The target is the CBM20 domain of chloroplastic phosphoglucan, water dikinase from Arabidopsis thaliana.

Target sequence: KKDGSGTKVRLNVRLDHQVNFGDHVAMFGSAKEIGSWKKKSPLNWSENGWVCELELDGGQVLEYKFVIVKNDGSLSWESGDNRVLKVPNSGNFSVVCHWDA

Starting nanobody, numbered sequentially rather than by an antibody scheme: QVQLVESGGGLVQPGGSLRLSCVASGFTEDDLQYVLMGWFRQAPGKEREGLSLIGPGNSDYTSYSDSVKGRFTISRDNAKNTVYLQMNSLKPEDTAVYYCVATYLGLLENKRYWGQGTQVTVSS

In silico complex, binder last:
């Protein structure tokens, strides 16, 4: 169950996007830390962006997409293809994303 | 079965304060990192209005609508599975039924739970 663990990488994700009050941004993707395509992992608002700090196994391919949980409870998914990031083997890294970009 | 129970409402004079509590039960510990908590209110003849949100789990993220920013503060005691709304500088227009709301993101679809509500009346 613990096999396949590699060096941990700290990844800071920022979505540079503003939403209306009551809307909340979540991340949906392949890594277990964000729910393995089964759960939506909420982000936190920090200054001017939605952020998430992840500790991931290095060397994996992270596939993900953002979703807005609207004030009325409905979902607004980012359009287009899923985003893809090759997680480095080690270190601390940041990505800055823009909605639908 | 998820239940949200609000308390702390009542009658208060303008300029006064109240602290609302919301006790949540029925979520597993593993699910709590996927639960957003917040407060809504509904005044007579008006639509429900979102007031504040607090992030999941141990997150310290909070947000507020413009109508209450600076006067209301959302907080949490995870040991008691309780979310609070400290309401200061209350005005007659704050009179409403206040609802605790939980939005569970641990499914592909959202699931939203509402408390029964607690009445707040601000009057001389």
């Amino acid at each position: 169950k613990k096999d396949g663990s590699g060096t941990k990488v700290r990844l800071n994700v920022r979505l540079d996007h503003q939403v209306n009050f009551g809307d909340h941004v979540a991340m949906f993707g392949s890594a277990k830390e964000i729910g393995s395509w089964k759960k939506k992992s909420p982000l936190n608002w920090s200054e001017n962006g939605w952020v998430c700090e992840l500790e991931l196994d290095g060397g994996q391919v992270l596939e993900y997409k953002f979703v807005i949980v609207k004030n009325d409870g409905s979902l607004s998914w980012e359009s287009g293809d899923n985003r893809v990031l090759k997680v480095p083997n080690s270190g601390n890294f940041s990505v800055v994303c823009h909605w639908d970009a | 079965q998820v239940q949200l129970v609000e308390s702390g409402g009542g009658l208060v004079q303008p300029g006064g304060s109240l602290r609302l509590s919301c006790v949540a039960s029925g979520f597993t510990e593993d699910d709590l990192q996927y639960v957003l908590m917040g407060w809504f209110r509904q005044a007579p003849g008006k639509e429900r209005e979102g007031l504040s949100l607090i992030g999941p789990g141990n997150s310290d993220y909070t947000s507020y609508s413009d109508s209450v920013k600076g006067r209301f503060t959302i907080s949490r005691d995870n040991a008691k599975n309780t979310v609070y709304l400290q309401m200061n500088s209350l005005k007659p227009e704050d009179t409403a039924v206040y609802y605790c709301v939980a939005t569970y993101l641990g499914l592909l679809e959202n699931k939203r739970y509402w408390g029964q509500g607690t009445q707040v009346t601000v009057s001389s």

All the structures and outcomes below are computed predictions, not measurements.

## Step 1: L53H

Problem: Leu53, in the binder's CDR2, only grazes target Gly22, Asp23 and His24. In the model, does L53H tighten or loosen the complex?

Solution: It tightens the modelled complex greatly, and this variant becomes the parent sequence, the base for later swaps. His53 rests against target Phe21 and Gly22 and hydrogen-bonds to Asn71. A compact, polar ring probably fits these loops better than a branched hydrocarbon.

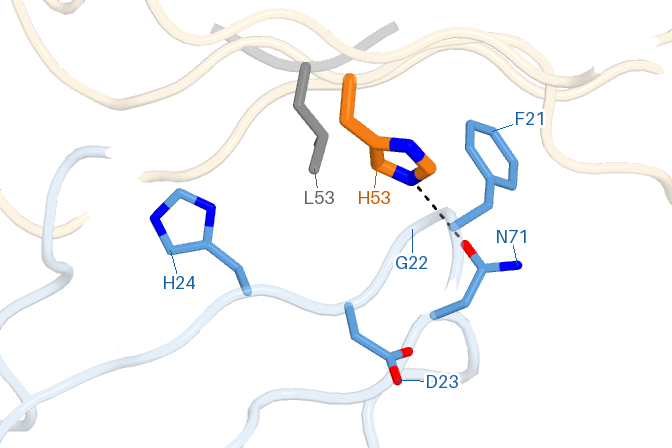
L53H, with the old side chain in gray, the new one in orange, and target Phe21, Gly22, Asp23, His24 and Asn71 in blue. These views use one predicted model apiece and draw its polar contacts as dashes; a bond that most other predictions lack is treated as absent in the text.

## Step 2: N110S

Problem: In CDR3, Asn110 hydrogen-bonds to target Lys40 and the Gly73 backbone, and leans on Leu75. Does N110S raise, lower or preserve predicted binding?

Solution: It lowers predicted binding sharply. Ser110 keeps the bond to Gly73 but loses Lys40 and Leu75, so serine is probably too small to fill the site.

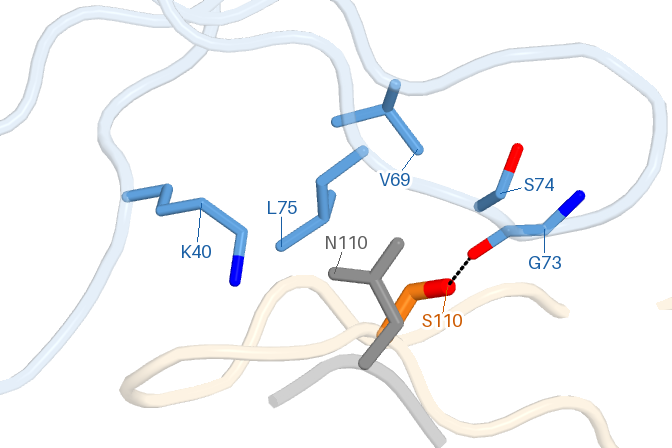
N110S beside target Lys40, Gly73 and Leu75.

## Step 3: H53L/P56N/N110D

Problem: Binder His53 contacts target Phe21, Gly22 and Asn71. Binder Pro56 meets target Pro42, while binder Asn110 spans target Lys40, Gly73 and Leu75. Is predicted binding enhanced by H53L/P56N/N110D?

Solution: No, it is greatly diminished, and the model finds no reliable way to dock the pair. Undoing the histidine swap is a plausible contributor, but the effects of the three swaps cannot be separated.

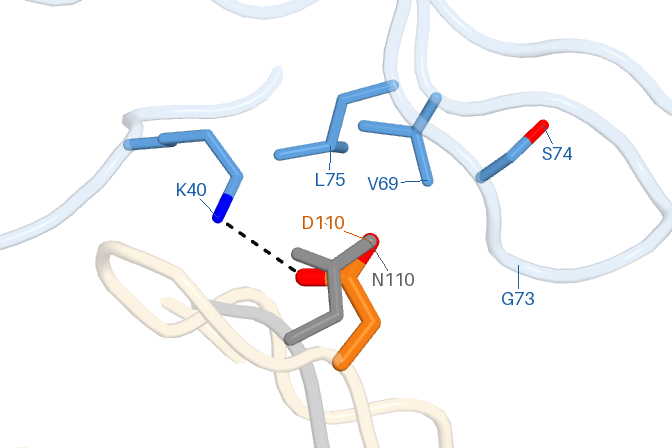
N110D, with target Lys40, Gly73 and Leu75.

## Step 4: E109Y

Problem: Glu109 in CDR3 makes only glancing contact with target Lys40. Does E109Y improve predicted binding?

Solution: No, it makes predicted binding much worse. Tyr109 merely brushes target Lys40, Gly73 and Leu75. Meanwhile, binder His53 loses its bond to target Asn71, and binder Tyr61 leaves target His24 and Trp50. The bulky ring may shift the binder at CDR2's expense.

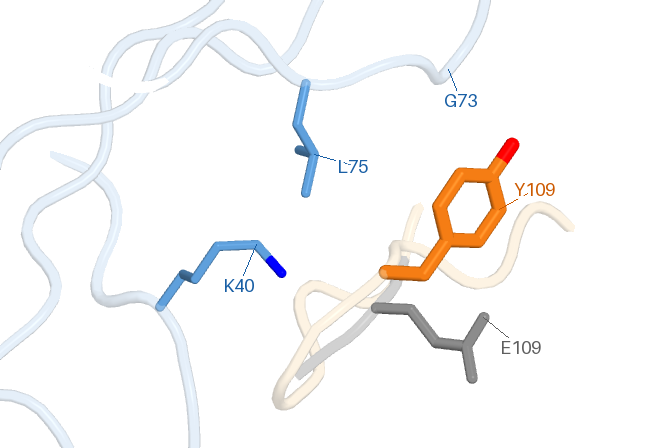
E109Y near target Lys40, Gly73 and Leu75.

## Step 5: N110V

Problem: Binder Asn110 still hydrogen-bonds to target Lys40 and Gly73 and touches Leu75. What is the predicted verdict on N110V?

Solution: Beneficial, and the swap joins the parent sequence. Val110 gives up the hydrogen bonds but stays against Leu75, while binder Leu108 gains a backbone bond to target Lys38. A nonpolar side chain probably suits the neighboring leucine. Hydrogen bonds are not always a net gain, since polar groups must shed water to form them.

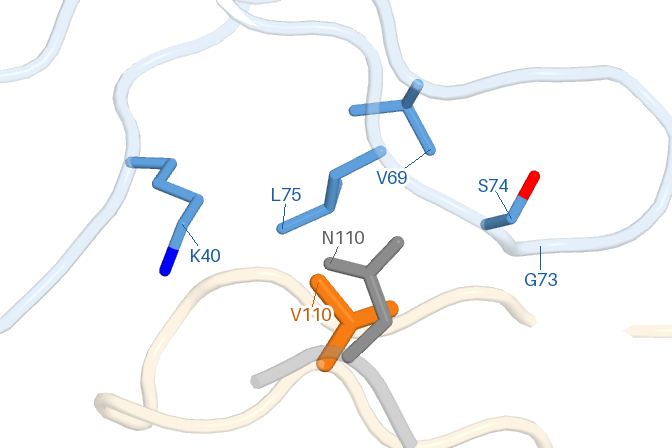
N110V with target Lys40, Val69, Gly73 and Leu75.

## Step 6: L108W

Problem: Leu108 in CDR3 lies against target Phe28, and its backbone bonds to target Lys38 and Lys40. Would one expect L108W to bind less well than the parent sequence?

Solution: Yes, much weaker binding is expected. Trp108 loses those contacts and only skims Lys40. A salt bridge appears between binder Asp31 and target Lys39, but does not compensate. Tryptophan may be too large to let this stretch of backbone settle.

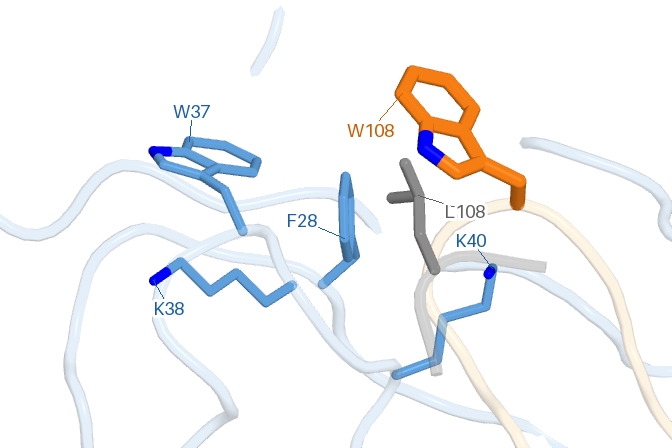
L108W near target Phe28, Trp37, Lys38 and Lys40.

## Step 7: L105Y

Problem: Leu105 in CDR3 nestles among target Lys40, Pro42 and Val69, with a backbone-to-backbone hydrogen bond to Lys40. Does L105Y tighten or loosen the modelled complex?

Solution: It loosens the modelled complex considerably. Tyr105 keeps those contacts and reaches target His24 and Ala26. However, binder Tyr34 loses target Lys40 and Ser41, and binder Leu36 loses target Pro42. The larger ring seems to wedge CDR1 away.

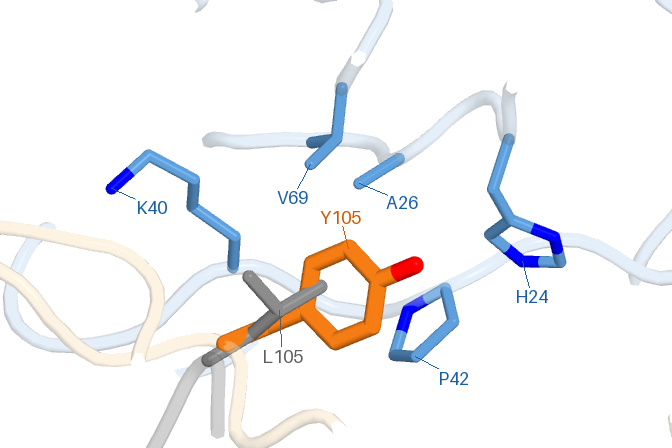
L105Y among target His24, Ala26, Lys40, Pro42 and Val69.

## Step 8: Q33T/L107G/R112L

Problem: Gln33 in CDR1 grazes target Pro42. In CDR3, Leu107 skims target Lys38, Lys39 and Lys40, and the binder's Arg112 bonds to the backbone of target Asn71 and Asp72 while touching Gly73. Does Q33T/L107G/R112L raise, lower or preserve predicted binding?

Solution: It raises predicted binding, and all three swaps enter the parent sequence. Leu112 rests on target Asp72, and binder Val110 gains contact with target Gly73. Thr33 and Gly107 remain at the margins. CDR3 may now fit this target loop more closely, though no single swap can take the credit.

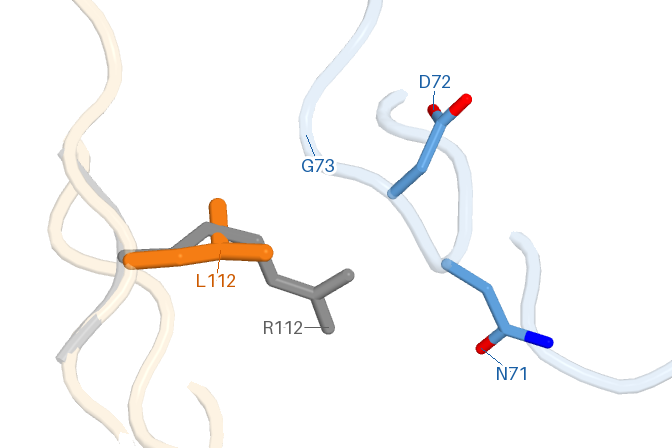
R112L beside target Asn71, Asp72 and Gly73.

## Step 9: G55H

Problem: Gly55 in CDR2 sits just within reach of target His24. Is predicted binding enhanced by G55H?

Solution: No, it is strongly diminished. His55 touches and hydrogen-bonds to target Pro42 and Asn44, but binder Ser59 loses its own bond to Asn44, and binder Tyr61 leaves target His24. Adding a ring where there was no side chain probably crowds the loop.

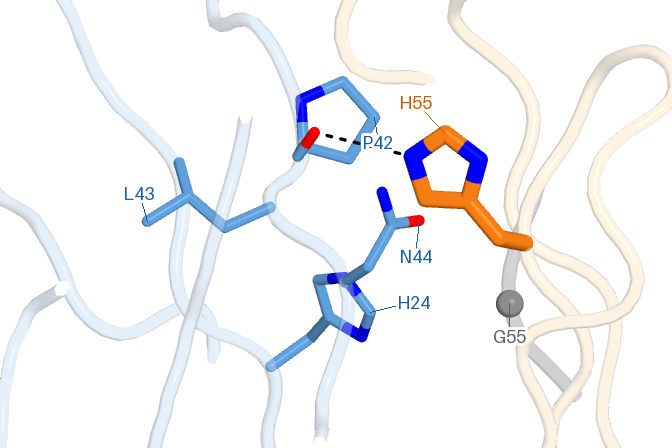
G55H near target His24, Pro42 and Asn44.

## Step 10: L105T

Problem: Binder Leu105 contacts target Lys40, Pro42 and Val69, and bonds backbone to backbone with Lys40. Does L105T improve predicted binding?

Solution: No, it is roughly neutral, so leucine stays. Thr105 loses Pro42, keeps the other contacts and adds a hydrogen bond to the Lys40 backbone. That bond may offset the lost packing, with none of the crowding suspected for tyrosine.

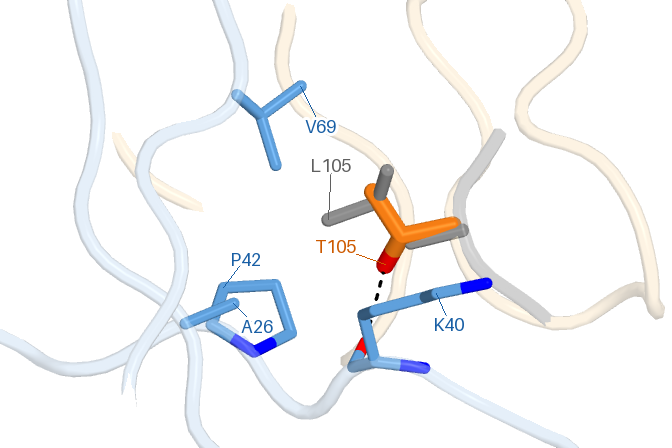
L105T among target Lys40, Pro42 and Val69.

## Step 11: T33E/H53L/V110T

Problem: Binder Thr33 brushes target Pro42, binder His53 now rests on target Phe21 and Gly22 without its Asn71 bond, and binder Val110 covers target Gly73 and Leu75. What is the model's verdict on T33E/H53L/V110T?

Solution: Strongly detrimental. Glu33 stays peripheral, Leu53 loses Phe21, and Thr110 loses Leu75. The lost packing at positions 53 and 110 is a likely cause, though the share of each swap is unknown.

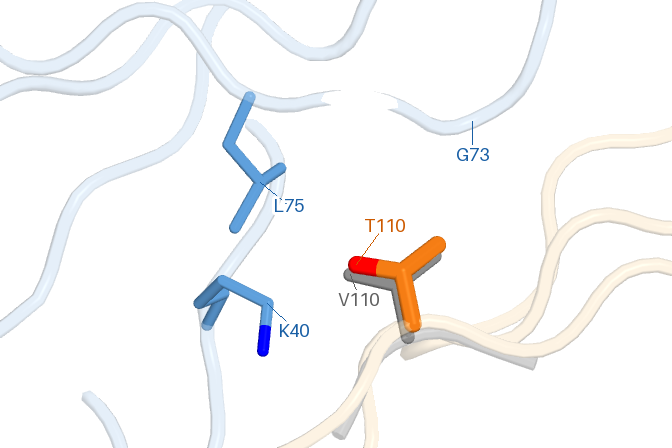
V110T with target Lys40, Gly73 and Leu75.

## Step 12: H53W

Problem: The ring of binder His53 lies against target Phe21 and Gly22. Would one expect H53W to bind less well than the parent sequence?

Solution: Yes, weaker binding is expected. Trp53 keeps Phe21 but loses Gly22, and the binder's framework residue Phe40 parts from target Asn71. With leucine also faring worse here, the site appears to prefer histidine's small, polar ring.

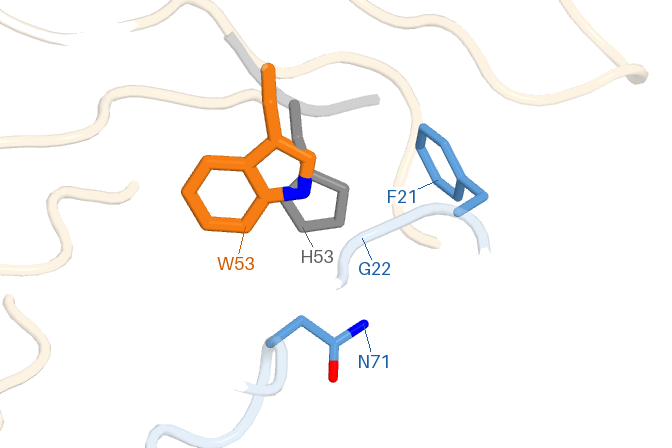
H53W near target Phe21, Gly22 and Asn71.

## Step 13: T103L/L105E/G106Y

Problem: In CDR3, Thr103 and Gly106 lightly touch target Val69 and Lys39, respectively. Between them, binder Leu105 sits among target Lys40, Pro42 and Val69. Does T103L/L105E/G106Y tighten or loosen the modelled complex?

Solution: It loosens the modelled complex severely, leaving no trustworthy arrangement to inspect. Burying glutamate's charge beside proline and valine could be costly, as could replacing a flexible glycine, but these reasons are conjecture.

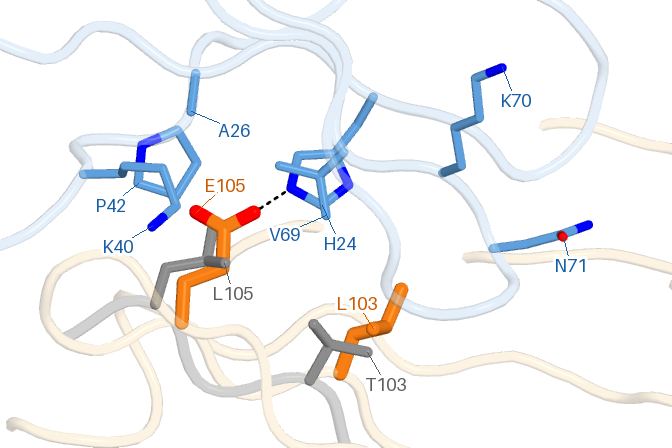
L105E and T103L, with target Lys40, Pro42, Val69 and Asn71.

## Step 14: P56N/D60G/V110N

Problem: In CDR2, Pro56 leans on target Pro42 and Asp60 grazes target Asn44. Binder Val110 covers target Gly73 and Leu75. Does P56N/D60G/V110N raise, lower or preserve predicted binding?

Solution: It lowers predicted binding. Asn56 and Gly60 make much the same contacts as their predecessors, and Asn110 recovers its bonds to target Lys40 and Gly73. Binder Phe40, Ser59 and Leu112 lose their contacts, suggesting a shifted fit that this variant cannot pin on one swap.

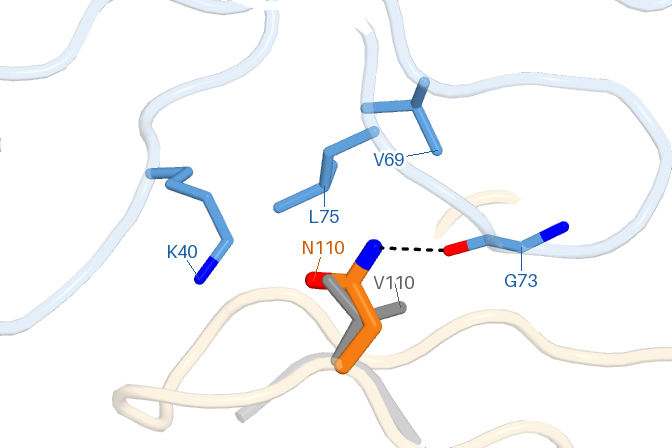
V110N beside target Lys40, Val69, Gly73 and Leu75.

## Step 15: V110N

Problem: Binder Val110 offers a nonpolar surface to target Gly73 and Leu75. Is predicted binding enhanced by V110N alone?

Solution: No, it is greatly diminished. Asn110 again bonds to target Lys40 and Gly73, while binder Leu36, Phe40 and Ser59 lose target Pro42, Asn71 and Asn44, respectively. As in step 5, nonpolar packing seems worth more here than hydrogen bonds. The milder loss in step 14 hints that P56N/D60G partly cushions this swap.

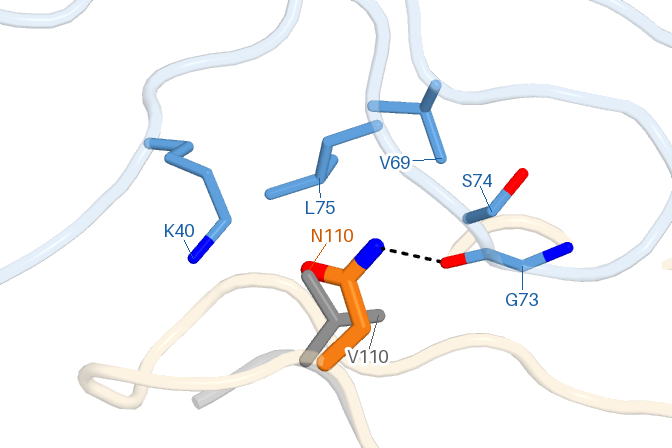
V110N with target Lys40, Gly73, Ser74 and Leu75.

## Step 16: T103Y

Problem: Binder Thr103 scarcely reaches target Val69. Does T103Y improve predicted binding?

Solution: No, it is about neutral, and the parent sequence keeps threonine. Tyr103 bonds to the backbone of target Asn71 and lies against Asn71 and Gly73. Binder Val110 and Leu112 lose contacts with that same loop, so the gains and losses may cancel.

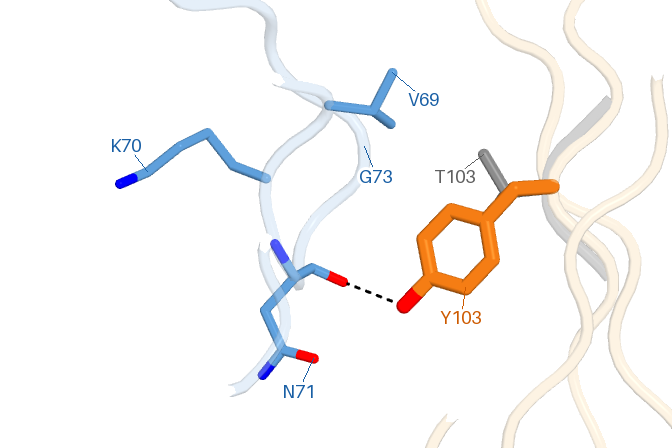
T103Y near target Val69, Asn71 and Gly73.

## Step 17: L36I/H53L/V110N

Problem: Leu36 in CDR1 touches target His24 and Pro42. Binder His53 meets target Phe21 and Gly22, and binder Val110 meets target Gly73 and Leu75. What is the predicted verdict on L36I/H53L/V110N?

Solution: Highly detrimental, with no dependable structure for the complex. Leu53 and Asn110 each fare worse in single-swap comparisons, which probably accounts for much of the loss. The effect of Ile36 remains unknown.

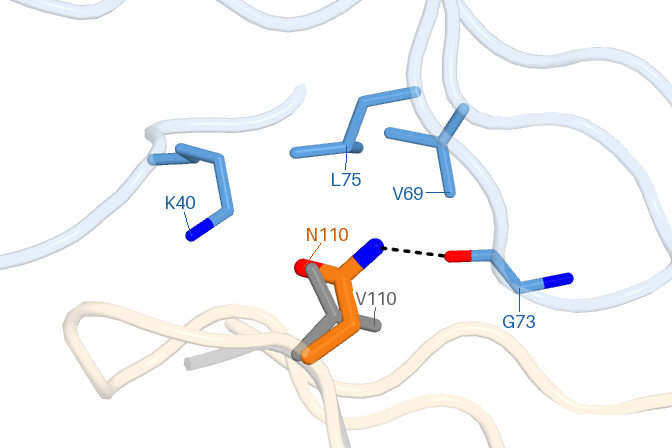
V110N, with target Lys40, Val69, Gly73 and Leu75.

## Step 18: S59Q/G107W/L108Y

Problem: Ser59 in CDR2 hydrogen-bonds to target Asn44. In CDR3, Gly107 skims target Lys38 through Lys40, while binder Leu108 rests on Lys38 and bonds to Lys40 through its backbone. Would one expect S59Q/G107W/L108Y to bind less well than the parent sequence?

Solution: Yes, weaker binding is expected. Gln59 loses the Asn44 bond, although binder Asp60 picks one up, and Trp107 adds bulk with little contact. Tyr108 gains packing with target Phe28 and a backbone bond to Lys38. These contacts do not clearly explain the decline.

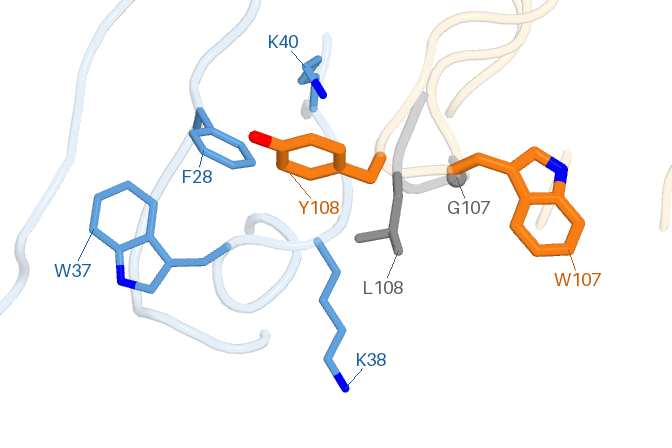
L108Y and G107W near target Phe28, Trp37, Lys38 and Lys40.

## What this target wants

The best design overall is the parent sequence from step 8, carrying Q33T/L53H/L107G/N110V/R112L. It is predicted to bind far better than the start, and its interface is modelled with confidence.

Final sequence: QVQLVESGGGLVQPGGSLRLSCVASGFTEDDLTYVLMGWFRQAPGKEREGLSHIGPGNSDYTSYSDSVKGRFTISRDNAKNTVYLQMNSLKPEDTAVYYCVATYLGGLEVKLYWGQGTQVTVSS

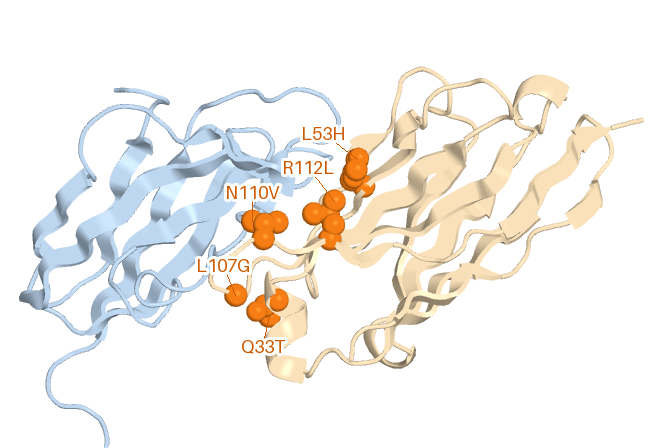
The whole final complex, with the target in pale blue, the binder in pale orange and side chains that differ from the start as orange spheres.

The predictions most clearly favor a compact, polar ring at binder position 53, with histidine against target Phe21 and Gly22, and a small nonpolar side chain at 110, with valine against target Gly73 and Leu75.

They also favor keeping CDR3's backbone bonded to target Lys40. Position 105 does this best with a modest side chain, leucine or threonine, and leucine serves well at 108. Thr33, Gly107 and Leu112 are supported only as a group.

Around this core, the favored design places binder Tyr34 along target Lys39 through Ser41, binder Leu36 and Pro56 on target Pro42, and binder Tyr61 against target His24, Trp45 and Trp50. Binder Ser59 bonds to target Asn44. None of these binder positions is varied alone, so their preferences are less certain.

The predictions disfavor leucine or tryptophan at 53, serine or asparagine at 110, and the rings tried singly at 55, 105, 108 and 109. Several of those swaps create contacts while others disappear, so judge a side chain by how the whole modelled interface responds.